The target was a DUF4286 family protein from Phycisphaerales.

Target sequence: MSAQGPISLTVSPVAYTVIAETANSDSARAFSDWLLNGHIADVIRAGALSGSLVRIDTGDSQIYRFEVRYMFASDAAFRAYEAGPAASLRAEGIALFGPDSEHHVHFERTLGTVLNDSVRG

Starting minibinder: RLYEVDLDNDPEIVRDLQRYFRRHDGRDPSPSELVRRLRELQAFARENGGVPEGQEDLAEALEAVQRERAAR

Computed backbone of the complex, before any changes:
Amino acid sequence: MSAQGPISLTVSPVAYTVIAETANSDSARAFSDWLLNGHIADVIRAGALSGSLVRIDTGDSQIYRFEVRYMFASDAAFRAYEAGPAASLRAEGIALFGPDSEHHVHFERTLGTVLNDSVRG
Amino acid sequence: RLYEVDLDNDPEIVRDLQRYFRRHDGRDPSPSELVRRLRELQAFARENGGVPEGQEDLAEALEAVQRERAAR
């Protein structure tokens, strides 16, 4: 077993993160219910290794903020997701929670490479 | 006054402002940004009158939204 040069040795997981906000409690409930009742499972079925939903404490009771984080095995796995199943899943989200919907939710998205995970022994 | 929004009792104002900015400027401000800016606008108007520097677009948006509501 030998280590290769830095260009070929490891494939880093990627984290695809959606930060979502609304100032309306009914919209927040509809959005989190939708995620928990199928959408996160659909993204995992479409290629993610995992998905999490976190309510972020903003310090402002008027704001409902969530982090949805999907882990993918690699950049290539994420690109396959984006090139295939992502479009229909995103279209569903836009129809239900986009700017013209009853439950408008503001979204920001990031993609990041996992540089290290520390674990408890 | 136009800038005295009761955020606790006007659950749709943030959504209406988001729609205004998308429709008129193509912008998509977050709810957090709008709430923070609305509170700053109100505090300034209460203490000094008028509109603080840098909040002119929000003051205009709020006036427009309130006019639309009154015309219904």

All structures and effects on binding described here were computed, so they are plausible estimates rather than measurements.

## Round 1: positions 15, 22 and 31

The binder's first edits were R15D/R22E/P31A. In helix 1, R15 had hydrogen-bonded to the backbone of target E102, while R22 lay against target P99 and formed a salt bridge with D100. P31, in helix 2, had rested on target E21, T22 and H106.

The computed result was far weaker binding, so the start remained the parent sequence. No reliable pose emerged. Reversing both charges probably set acids against the target's acidic loop, though losing the proline may also have mattered.

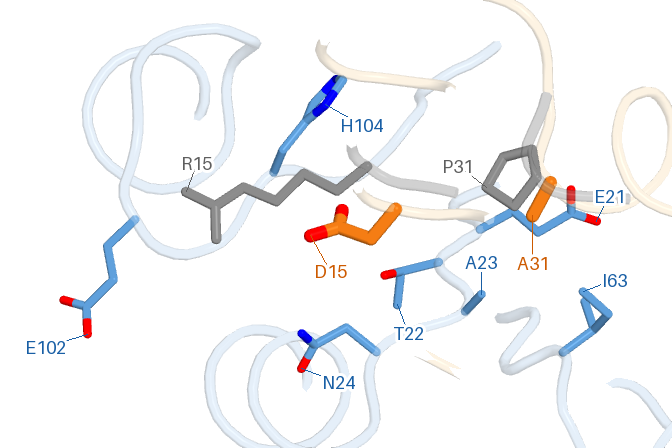
P31A and R15D near target E21, T22 and E102, with old side chains gray, new ones orange and target residues blue. Only one of the repeated predictions is pictured each time, with dashes for its possible hydrogen bonds; only those that persist from model to model count as bonds in the text.

## Round 2: positions 7, 15 and 29

In L7F/R15W/P29L, the central edit replaced the arginine bonded to target E102. The binder's loop residues L7 and P29 had only grazed target Q62 and H106, respectively.

The binder was now predicted to bind more readily, and this variant became the parent sequence. W15 lay across target A23, N24, H103 and H104. The backbones of binder F7, D10 and V14 gained hydrogen bonds to target Q62, while L29 stayed peripheral and P31 lost its packing on target H106. The broad indole plausibly covered this patch better than arginine, but the edits shared the credit.

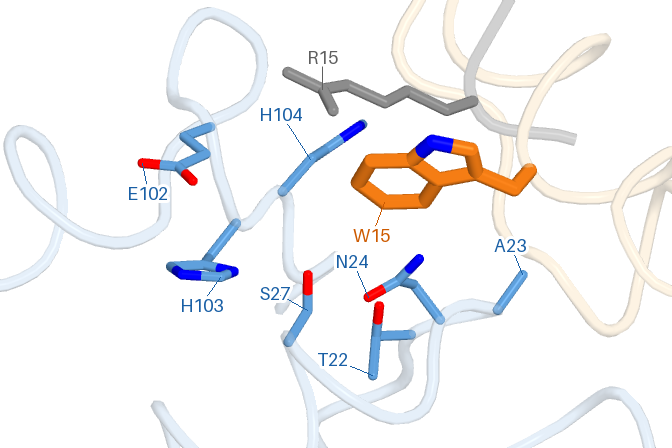
R15W beside target A23, N24, E102, H103 and H104.

## Round 3: positions 22, 32 and 35

R22N/S32K/V35N altered the binder's salt bridge to target D100 and part of helix 2. There, S32 had hydrogen-bonded to target E21 and R65, and V35 had leaned on target D60 and I63.

Against the parent sequence, the variant lost heavily on predicted affinity and had no dependable pose. Asparagine could not supply arginine's charge, and lysine was probably too long to reproduce serine's close hydrogen bonds.

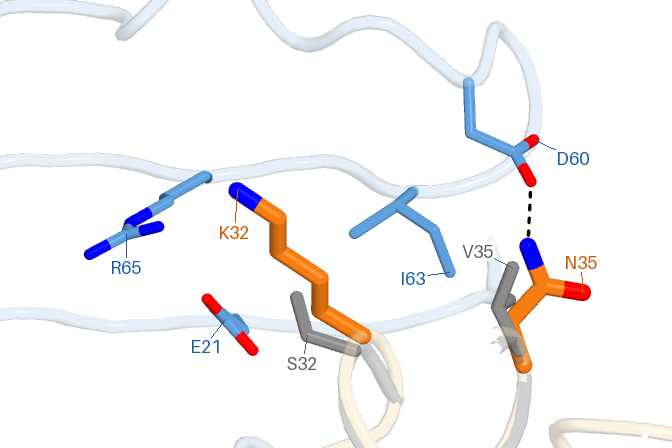
S32K and V35N near target E21, D60, I63 and R65.

## Round 4: positions 7, 30 and 39

Next came F7Y/S30Q/R39Y. The binder's F7 had bonded through its backbone to target Q62, S30 had sat against target H106, and R39 in helix 2 had paired with target D60.

Modelling gave much weaker binding, with no convincing placement on the target. Tyrosine could not keep the salt bridge at position 39, and glutamine may have crowded the histidine.

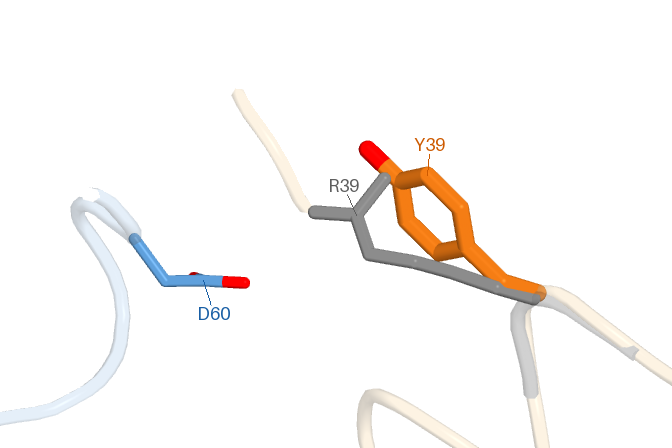
R39Y beside target D60, with the variant overlaid on the parent's pose.

## Round 5: positions 13, 15 and 28

I13L/W15R/D28L changed the binder's I13, which skimmed target Q62, and W15, which covered target A23, N24, H103 and H104. D28, in the loop between helices 1 and 2, had touched target P99 and hydrogen-bonded to H104 and H106.

The binder was expected to bind far less readily, and its pose was unresolved. Losing both the aromatic surface and the aspartate's side-chain hydrogen bonding offered a likely explanation.

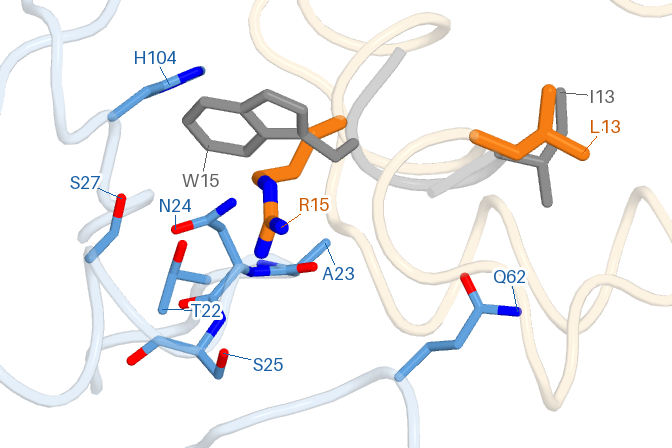
W15R and I13L near target A23, N24, Q62 and H104, overlaid on the parent's pose.

## Round 6: positions 14, 18 and 35

The edits were V14L/Q18M/V35A. The binder's V14 had touched target A23 and Q62, with a backbone hydrogen bond to the latter. Q18 had lain on target H104, and V35 on target D60 and I63.

This variant beat the parent sequence by a wide margin in predicted affinity and replaced it. L14 kept the backbone bond and packed against target Q62 and I63, while M18 stayed on target H104. A35 made only glancing contact, and binder P31 now reached target I63. Leucine's extra reach and methionine's flexible, nonpolar chain probably improved the fit, although neither was tested alone.

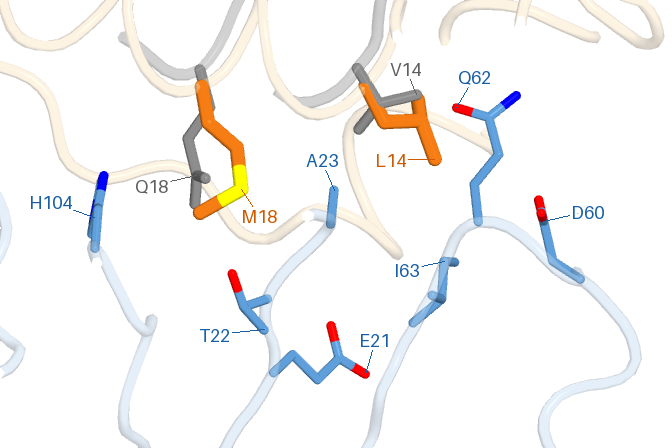
V14L and Q18M among target A23, Q62, I63 and H104.

## Round 7: positions 12, 30 and 39

E12R/S30A/R39F involved the binder's E12, at the fringe of target Q62, along with S30 on target H106 and the R39 salt bridge to target D60.

The calculation indicated weaker binding, and the parent sequence stayed. R12 remained marginal and A30 still touched target H106, but F39 found no lasting partner. Binder S32 lost its bond to target R65, while R19 gained bonds to target H104 and the P99 backbone. These apparently did not make up for the missing salt bridge and serine bond.

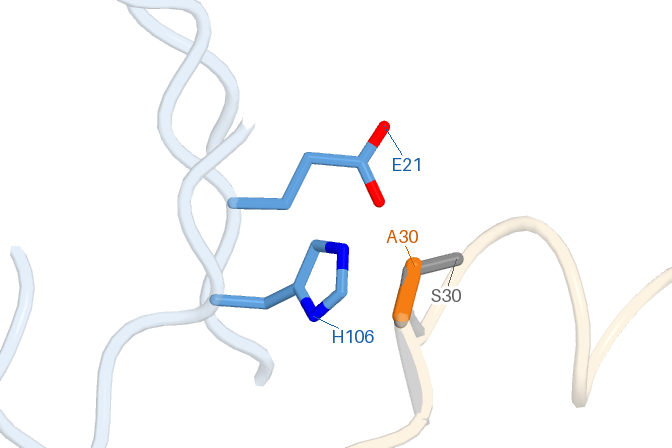
S30A beside target E21 and H106.

## Round 8: positions 1, 11 and 15

In R1M/P11V/W15R, the binder's R1 had no regular target partner, P11 had brushed target Q62, and W15 had covered target A23, N24 and H104.

The binder was now modelled as binding much less readily. M1 stayed clear of the target, V11 grazed target A23 and Q62, and R15 only skimmed target A23 and N24. Binder L14 lost its backbone bond to target Q62, and D28 its packing on target P99. Since the other edits were peripheral, removing tryptophan was the likeliest cause.

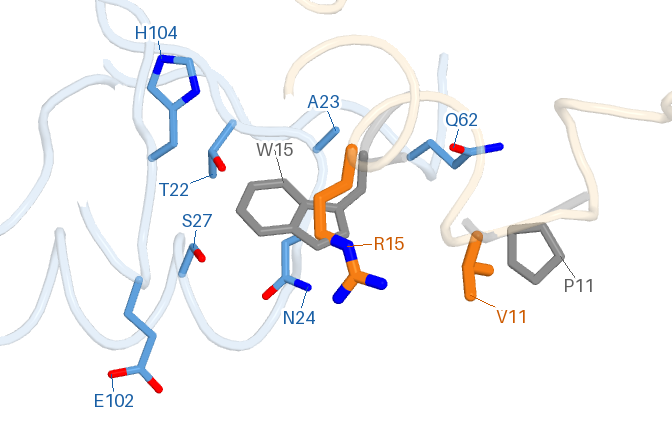
W15R and P11V near target A23, N24, Q62 and H104.

## Round 9: positions 13, 14 and 32

I13L/L14S/S32E changed the binder's I13, at the edge of target Q62, and L14, seated against target Q62 and I63. It also replaced S32, the hydrogen-bond partner of target E21 and R65.

The variant fell far below the parent sequence in predicted affinity, without a trustworthy pose. Serine gave up leucine's nonpolar surface, and the new glutamate may have been repelled by target E21 despite the nearby arginine.

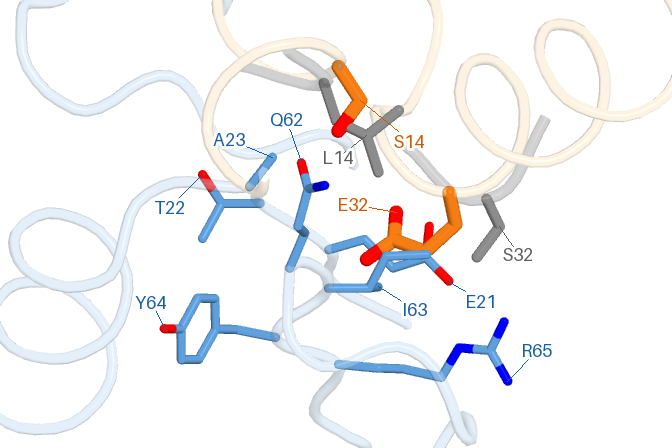
L14S and S32E near target E21, Q62, I63 and R65, overlaid on the parent's pose.

## Round 10: positions 12, 14 and 18

E12Q/L14W/M18F lay entirely in helix 1. The binder's E12 had grazed target Q62, L14 had packed against target Q62 and I63, and M18 against target H104.

Computed binding was far weaker, and no settled pose appeared. Large, rigid rings one helical turn apart may have overfilled the space that leucine and methionine had occupied.

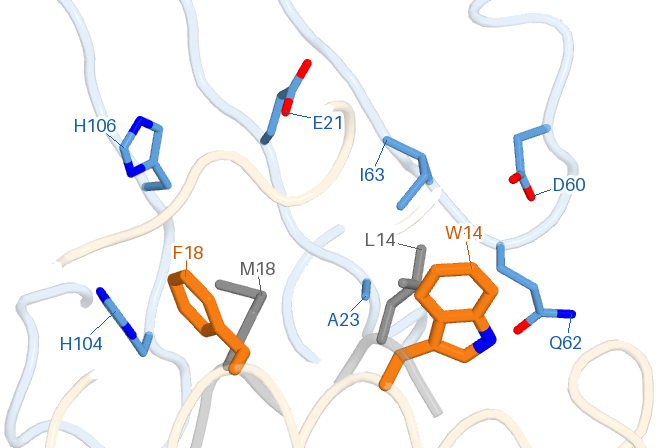
L14W and M18F near target Q62, I63 and H104.

## Round 11: positions 18, 19 and 39

With M18L/R19H/R39G, the binder exchanged the methionine on target H104, the arginine bonded to the backbone of target S101, and the arginine paired with target D60.

It was predicted to bind far less readily. L18 left target H104 and merely brushed A23, while H19 and G39 made no persistent contact. Binder R22 gained a bond to the target's P99 backbone, and P31 traded target I63 for H106. The shorter replacements seemed unable to reach their former partners.

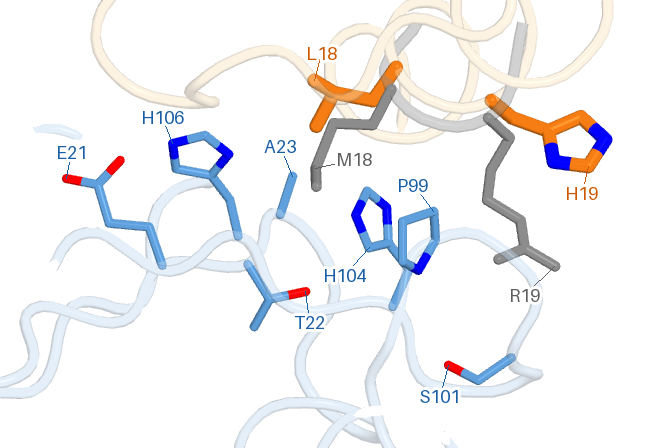
M18L and R19H near target A23, P99, S101 and H104.

## Round 12: positions 14, 29 and 39

L14M/L29K/R39N replaced the binder's leucine on target Q62 and I63, the loop leucine just touching target H106, and the arginine facing target D60.

Compared with the parent sequence, expected affinity dropped sharply and the pose became uncertain. The salt bridge was again removed, but round 7 had kept a pose without it, so methionine's different shape or the new lysine may have contributed.

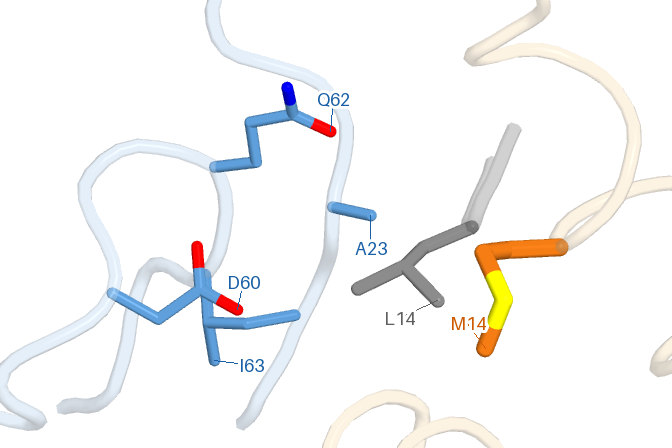
L14M beside target A23, D60, Q62 and I63.

## Round 13: positions 15, 30 and 32

In W15T/S30D/S32M, the binder's W15 had covered target A23, N24 and H104. S30 had touched target H106, and S32 had bonded to target E21 and R65.

The prediction was much weaker binding, with no credible pose. Threonine offered little of tryptophan's surface, methionine lacked serine's hydroxyl, and aspartate brought negative charge near target E21. Any of these could have been responsible.

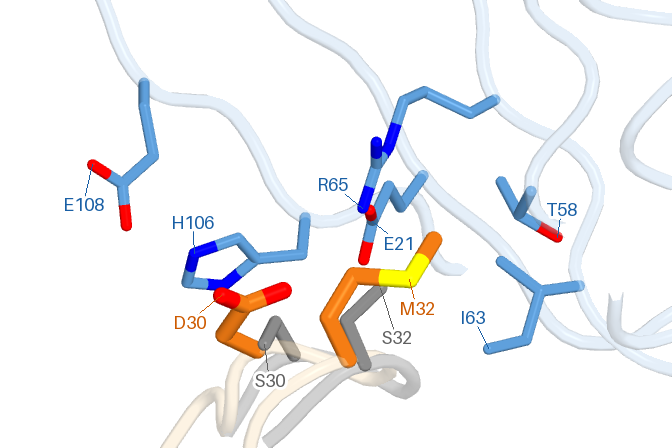
S32M and S30D near target E21, R65 and H106, overlaid on the parent's pose.

## Round 14: positions 22, 29 and 32

R22K/L29S/S32E changed the binder's arginine on target P99 and D100, the leucine grazing target H106, and the serine bonded to target E21 and R65.

The modelled binder bound far less readily and found no firm pose. Lysine preserved the positive charge, and position 29 had little contact to lose, so suspicion fell mainly on S32E, as in round 9. A specific need for arginine at position 22 remained possible.

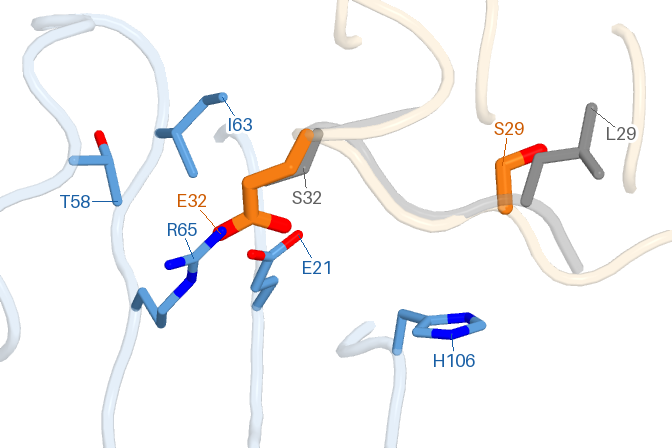
S32E and L29S near target E21, R65 and H106, overlaid on the parent's pose.

## Round 15: positions 7, 10 and 35

The edits were F7W/D10S/A35V. In this parent sequence, the binder's F7 only brushed target Q62, D10 bonded to it through the backbone, and A35 grazed target D60 and I63.

The variant roughly tied on predicted affinity, and the parent sequence was retained. W7 and V35 stayed marginal, and S10 kept the backbone bond, which needed no particular side chain. Binder E12 gained a hydrogen bond to target N24, and I13 a backbone bond to target Q62. The tolerance of valine suggested that V35A had not driven the gain in round 6.

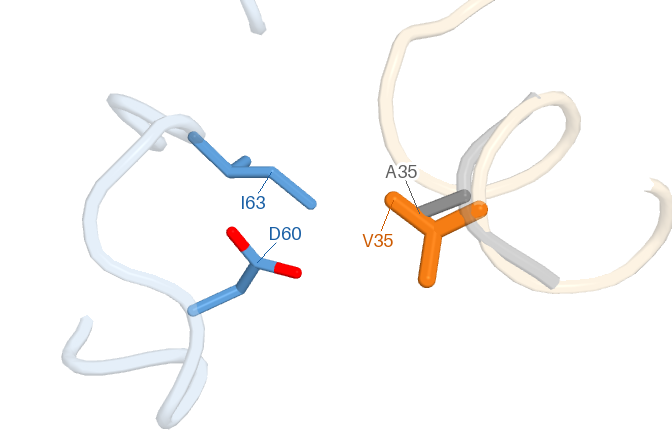
A35V beside target D60 and I63.

## Round 16: positions 15, 30 and 32

W15R/S30A/S32E replaced the binder's tryptophan on target A23, N24 and H104, its serine on target H106, and its serine bonded to target E21 and R65.

Binding was computed to be far weaker, and the binder could not be placed reliably. Alanine had preserved the contact at position 30 in round 7, which pointed toward the other edits, both already seen in poorly ranked variants.

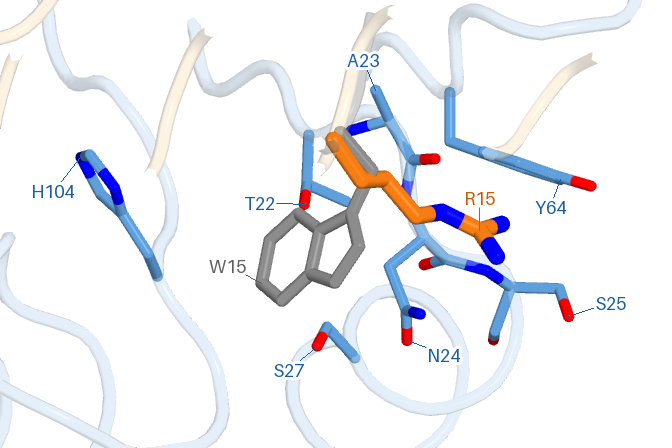
W15R near target A23, N24 and H104, overlaid on the parent's pose.

## Round 17: positions 14, 21 and 62

In L14Y/F21L/L62I, only the binder's L14 had been at the interface, against target Q62 and I63. Binder F21 in helix 1 and L62 in helix 3 had no regular target contacts.

The binder was expected to bind much less readily, and no clear pose formed. Tyrosine, like tryptophan, may have been too bulky at position 14, although the other edits could have disturbed the binder's own fold.

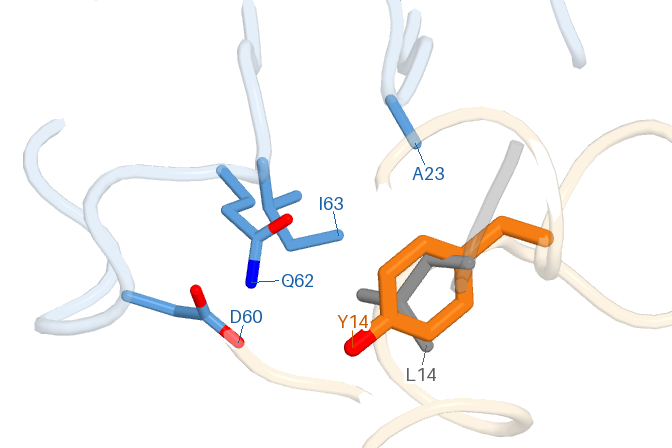
L14Y beside target A23, D60, Q62 and I63.

## Round 18: positions 11, 12 and 13

P11I/E12G/I13N rewrote the entry to the binder's helix 1, where each old residue had lightly touched target Q62.

The variant lost to the parent sequence on predicted affinity. I11 drifted out of contact, G12 gained a backbone hydrogen bond to target Q62, and N13 stayed peripheral. These contacts did not explain the decline; glycine and asparagine may have made the helix less stable.

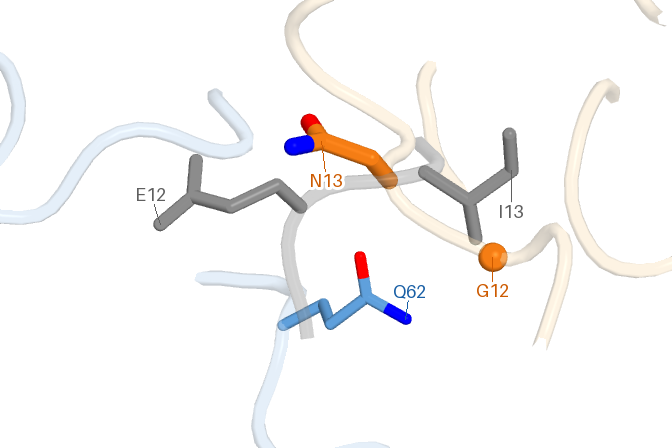
E12G and I13N beside target Q62, with the parent binder overlaid on the new pose.

## What the predictions favored

The best design came from round 6 and carried L7F/V14L/R15W/Q18M/P29L/V35A. It was predicted to bind far better than the start, with a confidently modelled interface.

Final sequence: RLYEVDFDNDPEILWDLMRYFRRHDGRDLSPSELARRLRELQAFARENGGVPEGQEDLAEALEAVQRERAAR

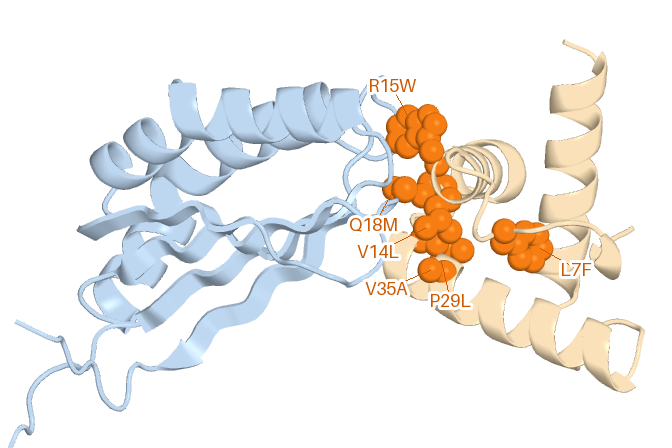
The whole final complex, with the target pale blue, the binder pale orange and side chains that differ from the start as orange spheres.

The predictions favored closely fitted nonpolar side chains on the binder's helix 1: a medium-sized leucine at 14 against target Q62 and I63, a broad tryptophan at 15 over target A23, N24 and H104, and a flexible methionine at 18 on target H104.

Polar contacts surrounded this patch. Binder arginines at 19, 22 and 39 met the target's S101 backbone, D100 and D60, respectively, and the binder's backbone at 10 and 14 bonded to target Q62. Binder D28 hydrogen-bonded to target H104 and H106. Beyond it, a small residue at 30 touched target H106, P31 rested on target E21, T22, A23 and I63, and S32 bonded to target E21 and R65. Binder positions 7, 10 and 35 appeared more tolerant of side-chain changes.

Because edits came in groups, each preference remained an inference. The predictions argued against aromatic or small polar residues at binder position 14, giving up tryptophan at 15, lengthening the serine at 32, and removing the arginines that faced the target's acids.